Side-chain swaps in a minibinder against TsaE

The target is the tRNA threonylcarbamoyladenosine biosynthesis protein TsaE, from a marine sediment metagenome.

Target sequence: MDIFKKNFIISTSEQETLNLAEKIAKLIKPGDVISINGELGTGKTCFVKGLAKGMGISQIITSPSFIILKIYHNKIPLYHFDVYRLDKLFQLEDIGFNQFQYGDGVTVIEWGDKIGELLSFDHLQVIFSYYENKKRKIKIVPHGESWVKKIKNIEFNN

Starting binder, 64 residues: MSNAERIRAAIAEAERQAIARGTSGAVRFELRGGSVWEATADYLNPDDPEHPVFNIRLRLVRPP

Backbone model:
């Protein structure tokens, strides 16, 4: 039985990326971890905006960029990491990464492939790549039994 | 002082500053490994000071 008929989705616009993220947000529980990979400008922060919207967060979401961690207040807080500028993994440990990812909020890491060994065994991996001009390929890879079950019950549009 | 305690103290001080200013507060602090960070607290509800609500930012200023 396939978890997906395809292991990727083609997004033709920012709105389609937002919509996908909003669907995934309906599956989110406290303690969930989402890793987002992809080159600059592929839609990682757009995806975070859609997640935040689906969680009921009304604040403006921006890329942390020069900021390693933004914490958005919510009934389930959002811990938005961007690790692009980090040069050593122990710096994440020093700022308490495990206390966030094993805590009471939702942890979202842009450039999460840089920290793969620190990620919880249970996480969702979202991989952006360019696909033709103006389109994006979005690969959804669940890690751990909990996420495999969650994604199995969701329908994705191309 | 542990790094967790350093971070909590910096956030608390940034929050106190944000309340006093009605906008934002920011505190630089050093972790045990020598890196310098900045905690910023953005005050979301200055019209309801009985239950202050913040967004927090932690920025790496200087690696060790």
């Amino acid at each position: 039985m396939d978890i997906f008929k395809k292991n990727f989705i083609i997004s033709t616009s920012e709105q389609e990326t937002l919509n996908l993220a909003e669907k995934i947000a309906k599956l989110i529980k406290p303690g969930d971890v989402i890793s987002i990979n992809g080159e600059l400008g592929t839609g990682k922060t757009c995806f975070v905006k859609g997640l935040a919207k689906g969680m009921g967060i009304s604040q403006i979401i921006t890329s942390p960029s020069f900021i390693i961690l933004k914490i958005y207040h919510n009934k389930i807080p959002l811990y938005h990491f961007d690790v692009y500028r980090l040069d050593k993994l122990f710096q994440l440990e020093d700022i308490g990464f495990n206390q966030f990812q094993y805590g009471d909020g939702v942890t979202v890491i842009e450039w999460g492939d840089k920290i793969g060994e620190l990620l919880s065994f249970d996480h969702l991996q979202v991989i952006f790549s360019y696909y033709e001009n103006k389109k994006r390929k979005i690969k959804i890879v669940p890690h751990g039994e909990s996420w495999v079950k969650k994604i199995k019950n969701i329908e994705f549009n191309n | 002082m542990s790094n967790a305690e350093r971070i909590r103290a910096a956030i608390a001080e940034a929050e106190r500053q944000a309340i006093a200013r009605g906008t934002s507060g920011a505190v630089r602090f050093e972790l045990r490994g020598g890196s310098v960070w900045e905690a910023t607290a953005d005050y979301l509800n200055p019209d309801d000071p009985e239950h202050p609500v913040f967004n927090i930012r932690l920025r790496l200023v200087r690696p060790p």

All structures and binding outcomes here come from computation, not experiment.

The binder's third strand pairs with a target strand, making backbone hydrogen bonds from Ile56 to target Ile71 and from Leu58 to target Ile68 and Leu69. Binder Ile7, Leu31 and Trp37 gather around Ile95 on a target helix. Each mutant is built on, and compared with, the current lead, initially this design.

1. Hypothetically, would Ile7Gln/Leu31Ile/Leu60Gln make this binder worse at binding the target or better? Result: Much worse, by prediction. Ile7 and Leu31 both rest against target Ile95 in the lead, while Leu60 only grazes the target. The mutant cannot be placed reliably. Polar glutamine may suit that hydrophobic patch poorly, but no swap is isolated.

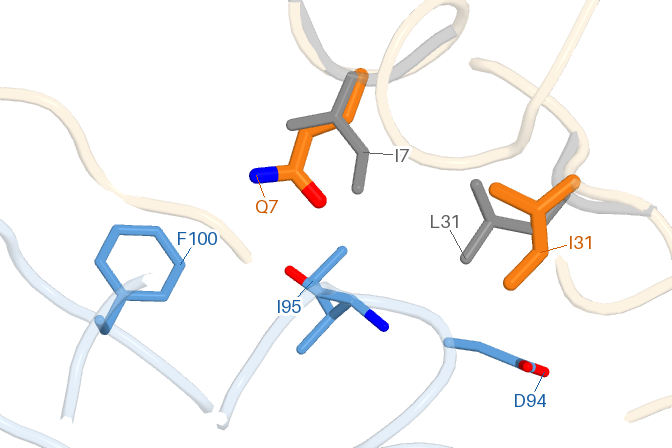
Ile7Gln/Leu31Ile overlaid on the earlier pose near target Asp94, Ile95 and Phe100, with old side chains gray, new ones orange and target residues blue. Each close-up shows one of several predicted models, with close polar atoms joined by dashes; some don't hold up in repeat predictions, and the text doesn't count them.

2. Is Asn55Thr/Ile56Val/Leu60Glu worth making? Result: Probably not; binding is predicted to fall sharply. The lead's Asn55 hydrogen-bonds to target Gln59 and the His73 backbone, and Ile56 lies against target Ile71. Shorter side chains might not reach these partners, though the mutant's pose is too uncertain to tell.

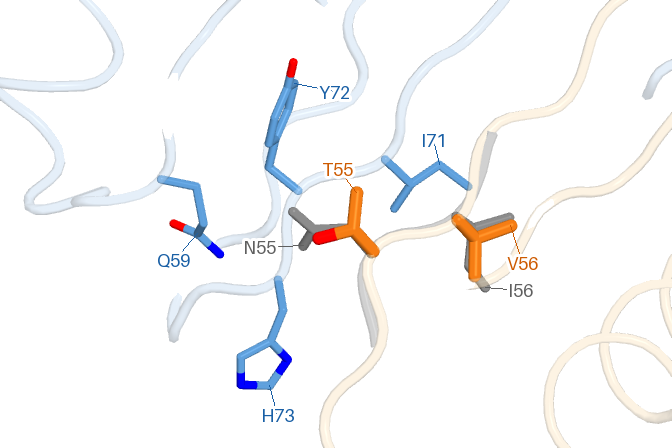
Asn55Thr/Ile56Val overlaid on the earlier pose beside target Gln59, Ile71, Tyr72 and His73.

3. Does the Phe54Gln/Arg57Gln/Pro63Ser mutant show enhanced predicted affinity? Result: No, comparable, so the lead stays. Gln57 keeps arginine's contacts with target Ile67 and Lys70. Gln54 hydrogen-bonds to the target's His73 backbone and Ser63 to its Gln91, but binder Asn55 loses target Gln59 and Tyr72. Gains and losses may cancel.

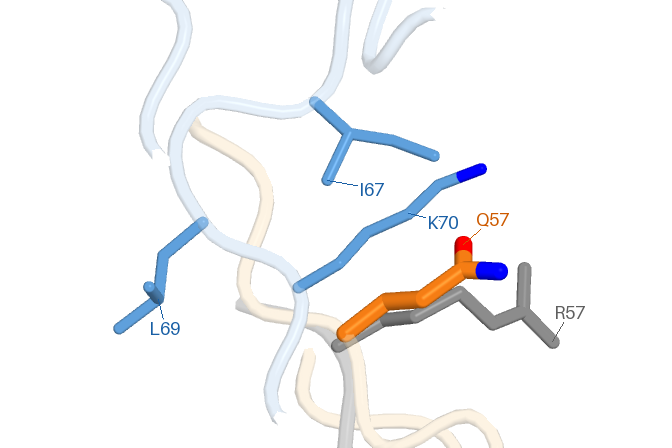
Arg57Gln beside target Ile67, Leu69 and Lys70.

4. Does Ala4Val/Asn55Ser/Arg59Lys reduce predicted affinity? Result: Yes, it does. In the lead, Ala4 skims target Gln99, Asn55 supplies hydrogen bonds, and Arg59 lies against target Phe66 and Ile67. No dependable pose emerges for the mutant, so losing the asparagine's reach is only one possible cause.

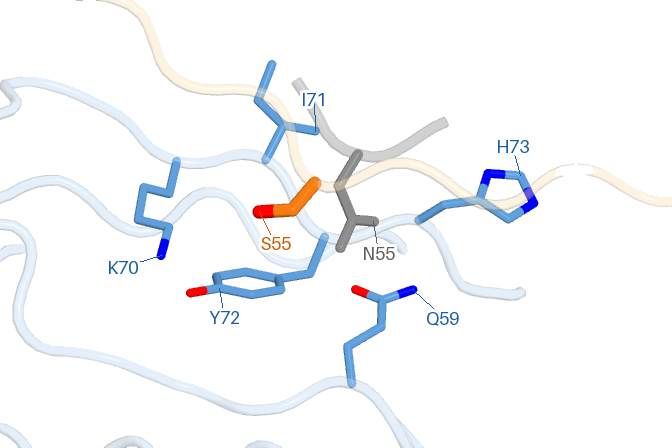
Asn55Ser with target Gln59, Lys70, Ile71, Tyr72 and His73.

5. What happens to affinity with Phe54Tyr/Leu60Phe/Pro64Val? Result: Predicted affinity falls. All three original residues make only glancing contact, with target His73, Ile68 or Gln91. The mutant's placement is uncertain, and those light contacts do not explain the loss.

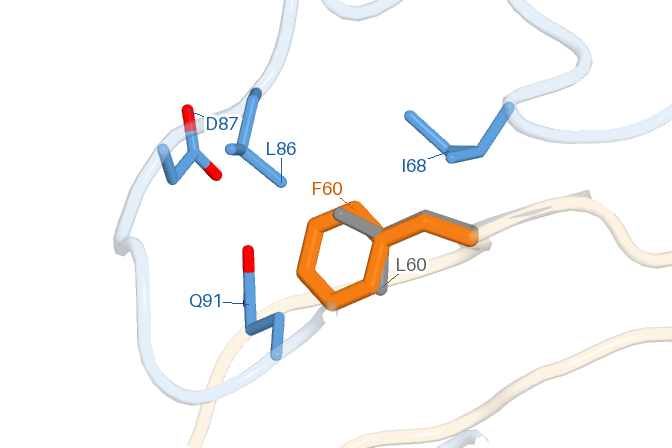
Leu60Phe near target Ile68, Leu86, Asp87 and Gln91.

6. Would Leu44Tyr/Phe54Trp/Arg57His give the binder a weaker or a stronger hold on the target? Result: Weaker, as modelled. The lead's Leu44 touches target Gln59, Phe54 brushes His73, and Arg57 lies along Ile67 and Lys70. The new rings may be awkward to fit, but without a trustworthy pose that remains a guess.

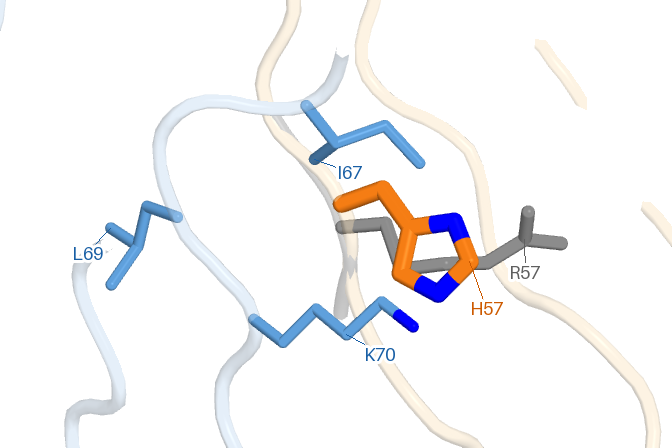
Arg57His beside target Ile67, Leu69 and Lys70.

7. Would Val53Leu/Ile56Ala/Leu58Arg pay off? Result: Probably not; a steep drop in binding is predicted. Val53, Ile56 and Leu58 cover target His73, Ile71 and Leu69 respectively, and the mutant finds no convincing pose. Alanine removes hydrophobic surface and arginine brings charge to a nonpolar patch, either of which could be costly.

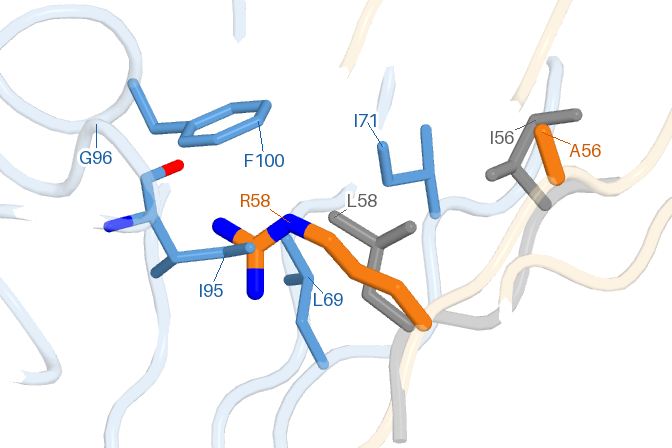
Leu58Arg/Ile56Ala overlaid on the earlier pose near target Leu69, Ile71, Ile95, Gly96 and Phe100.

8. Is affinity enhanced in the Ala4Phe/Arg8Glu/Leu58Ile mutant? Result: Yes, by prediction, and it becomes the current lead. Where alanine hardly reached target Gln99, Phe4 presses against both Gln99 and Phe100. Ile58 preserves the strand pairing and the contact with target Leu69, and position 8 still has no lasting contact. The added aromatic surface is a plausible contributor, though untested alone.

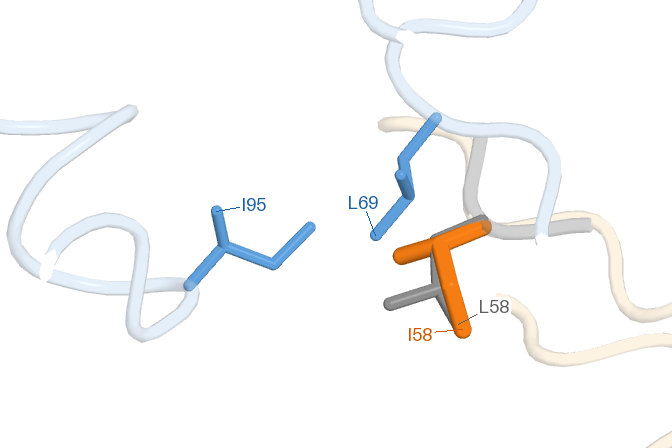
Leu58Ile beside target Leu69 and Ile95.

9. Does Phe4Tyr/Ile56Met/Leu60Ile lower affinity? Result: Yes, the computed drop is large. Tyr4 keeps target Gln99 but loses Phe100. Met56 retains the contacts with target Ile71, and position 60 still only grazes target Gln91. So small a change in contacts does not fully explain the drop.

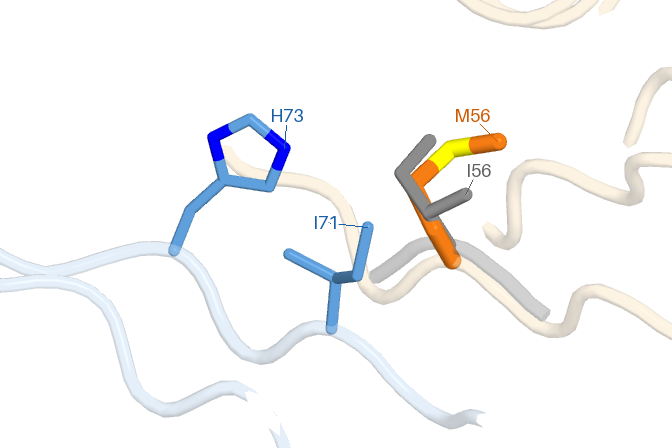
Ile56Met beside target Ile71 and His73.

10. What does Gly33Asp do to affinity? Result: Predicted affinity falls. This loop glycine has no lasting target contact, whereas aspartate puts a negative charge near target Asp94. Repulsion is a likely cause, and losing glycine's flexibility may also matter.

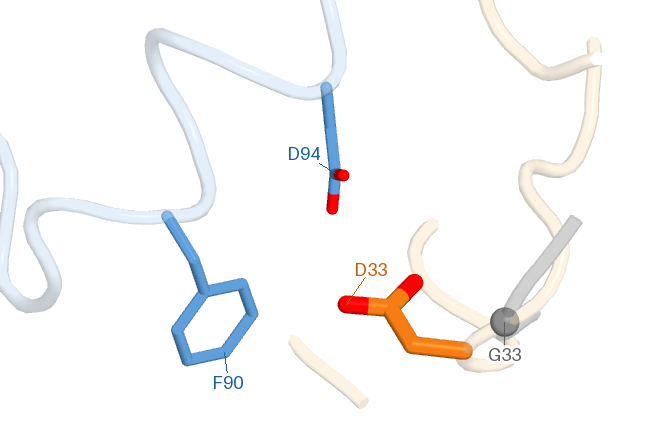
Gly33Asp near target Phe90 and Asp94.

11. With Ile7Leu/Gly33Asp/Arg57Glu, would the binder be worse at binding the target or better? Result: Better, as modelled, and all three swaps enter the current lead. Glu57 keeps arginine's contacts and adds a salt bridge to target Lys70, replacing a like charge with an opposite one. Position 7 shifts from target Ile95 to Phe100, and binder Asn3 gains a hydrogen bond to target Asp94. Asp33, unfavorable alone, still sits near Asp94, so the other two swaps presumably outweigh it.

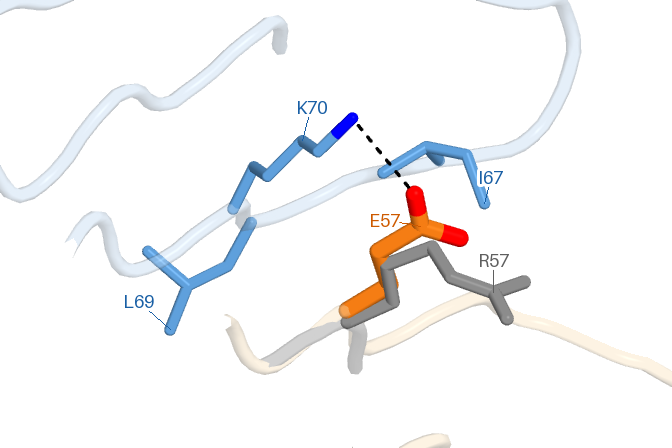
Arg57Glu beside target Ile67, Leu69 and Lys70.

12. Is Thr40Val worth a try? Result: Probably, yes. A gain in binding is predicted, making this the current lead. Neither residue at this second-strand position holds a target contact. Elsewhere, Leu60 gains a backbone hydrogen bond to target Phe66 and packing against Ile68, while Phe4 and Leu7 lose target Phe100. Valine suits strands and may act indirectly by settling the binder's sheet.

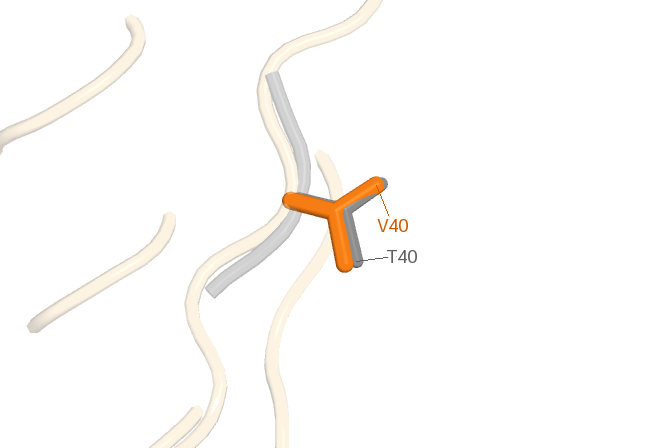
Thr40Val, with no target residue close enough to draw.

13. Does the Leu7Met/Val53Ser mutant show enhanced affinity? Result: Yes, in the prediction, and it takes over as the current lead. Leu7 by now touches only target Ile95, whereas the longer, flexible Met7 spans Ile95 and Phe100. Ser53 meets target His73 as valine did. Binder Leu44 also gains target His73, and Ile58 gains Ile95.

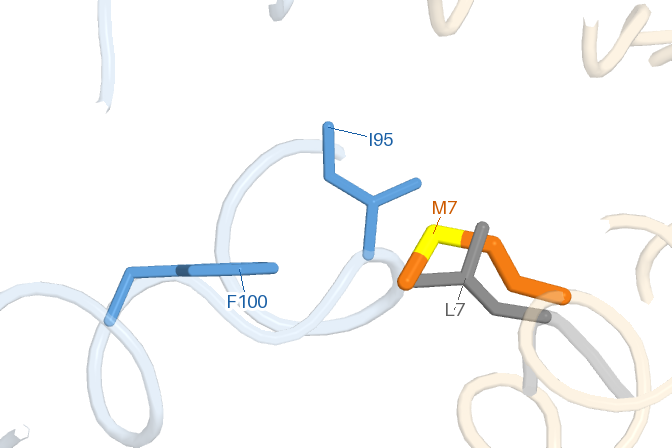
Leu7Met beside target Ile95 and Phe100.

14. Does Phe4Ala/Glu57Arg/Ile58Phe weaken binding? Result: Yes, greatly, by prediction, and no credible pose is found. The swaps remove the ring lying on target Ile95, Gly96 and Gln99, reverse the charge facing target Lys70, and enlarge the residue against target Leu69. Any of these could contribute.

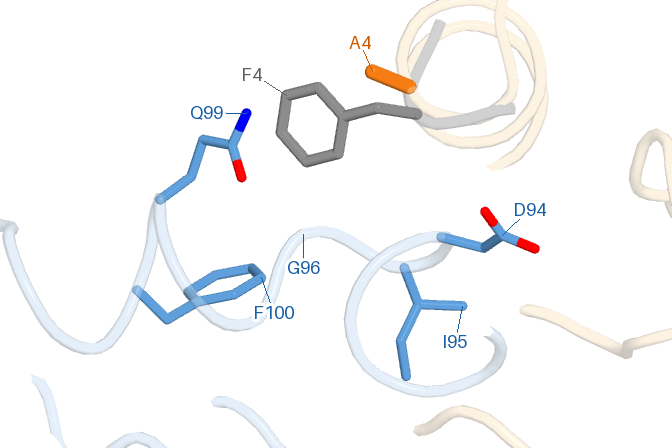
Phe4Ala overlaid on the earlier pose near target Asp94, Ile95, Gly96, Gln99 and Phe100.

15. What happens to affinity when Phe54Asn is introduced? Result: Predicted affinity falls steeply. Both side chains only brush the target, yet Leu44, Ser53 and Asn55 all lose their hold on target His73, while Asn55 picks up Lys70. Phenylalanine may support this end of the strand. Glutamine was tolerated here in mutant 3, among other swaps, so a ring is not always required.

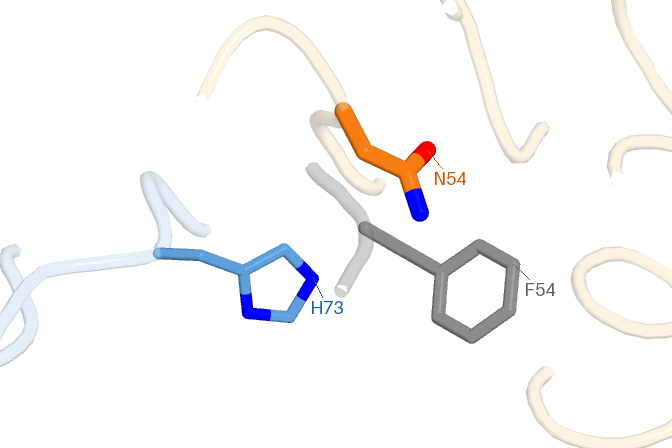
Phe54Asn near target His73.

16. Would Ser53Val loosen or tighten the binder's grip on the target? Result: Neither, as modelled, so Ser53 stays. Both residues sit against target His73. Since undoing the earlier swap here changes little, Met7 probably accounts for the gain in mutant 13.

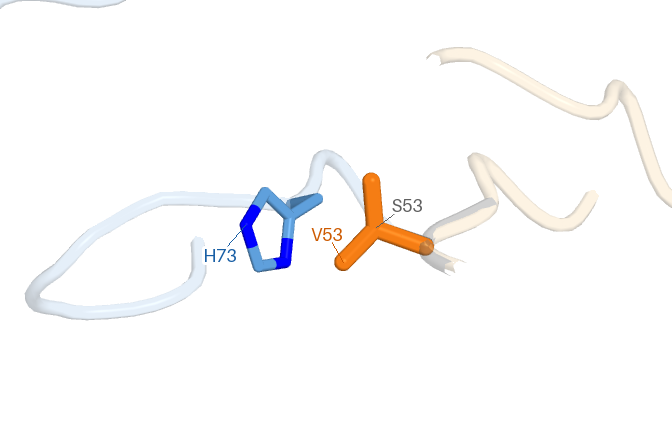
Ser53Val beside target His73.

17. Is Leu60Glu worthwhile? Result: Probably not; binding is predicted to fall sharply. Leu60 rests on target Ile68 while its backbone bonds to target Phe66 and Arg85. Glutamate trades all this for a hydrogen bond to target Gln91. The Glu57 salt bridge and some Ile58 and Arg59 packing also vanish, although Asn55 regains target Gln59. A charge here appears to unsettle the paired strand.

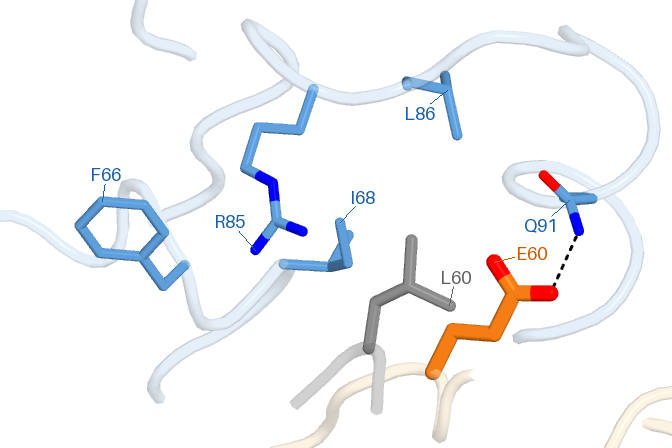
Leu60Glu among target Phe66, Ile68, Arg85, Leu86 and Gln91.

18. Does Ala12Arg/Ile58Phe enhance predicted affinity? Result: No, it is greatly diminished. Position 12 has no stable target contact either way. Phe58 keeps the backbone pairing and target Leu69 but loses Ile95, and binder Leu60 slips off target Ile68, while Asn55 bonds to target Gln59. The ring may fit poorly, though an indirect effect of Arg12 is not excluded.

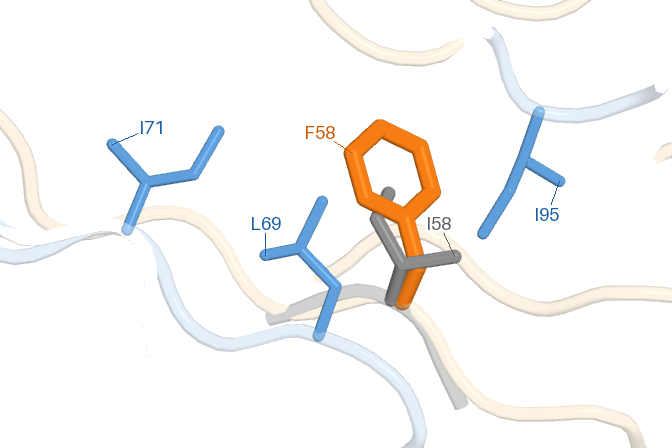
Ile58Phe near target Leu69, Ile71 and Ile95.

The best design overall is mutant 13, which carries Ala4Phe/Ile7Met/Arg8Glu/Gly33Asp/Thr40Val/Val53Ser/Arg57Glu/Leu58Ile. It is predicted to bind far better than the start, with a confidently modelled interface.

Final binder: MSNFERMEAAIAEAERQAIARGTSGAVRFELRDGSVWEAVADYLNPDDPEHPSFNIEIRLVRPP

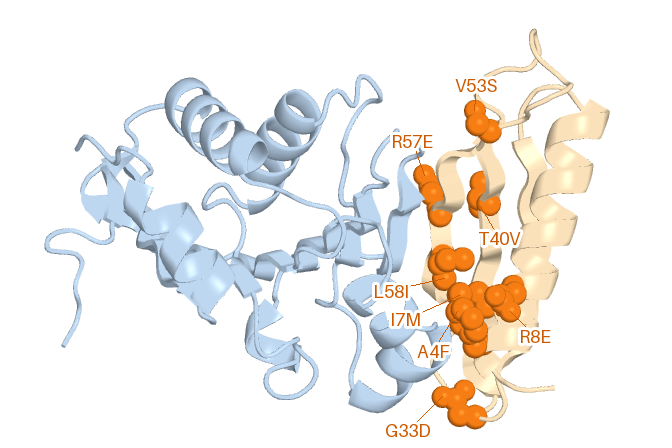
The final complex, with the target pale blue, the binder pale orange and side chains that differ from the start as orange spheres.

What does this target want from a binder? The predictions favor a strand paired along target Phe66 to His73, with aliphatic side chains at binder positions 56, 58 and 60 covering target Ile71, Leu69 and Ile68. The best design also has Asn55 bonding to the target's His73 backbone, an acidic Glu57 facing its Lys70, and Arg59 against its Phe66 and Ile67.

Around target Ile95, the predictions favor hydrophobic bulk from binder Phe4, Met7 and Trp37. Val40 and Phe54 seem to help indirectly, while position 53 accepts serine or valine.

They disfavor glutamate at binder position 60, asparagine at 54 and aspartate at 33, even though the best design retains that aspartate. Shortening 55 or 56, or putting arginine or phenylalanine at 58, also looks risky, but those swaps were only tried alongside others.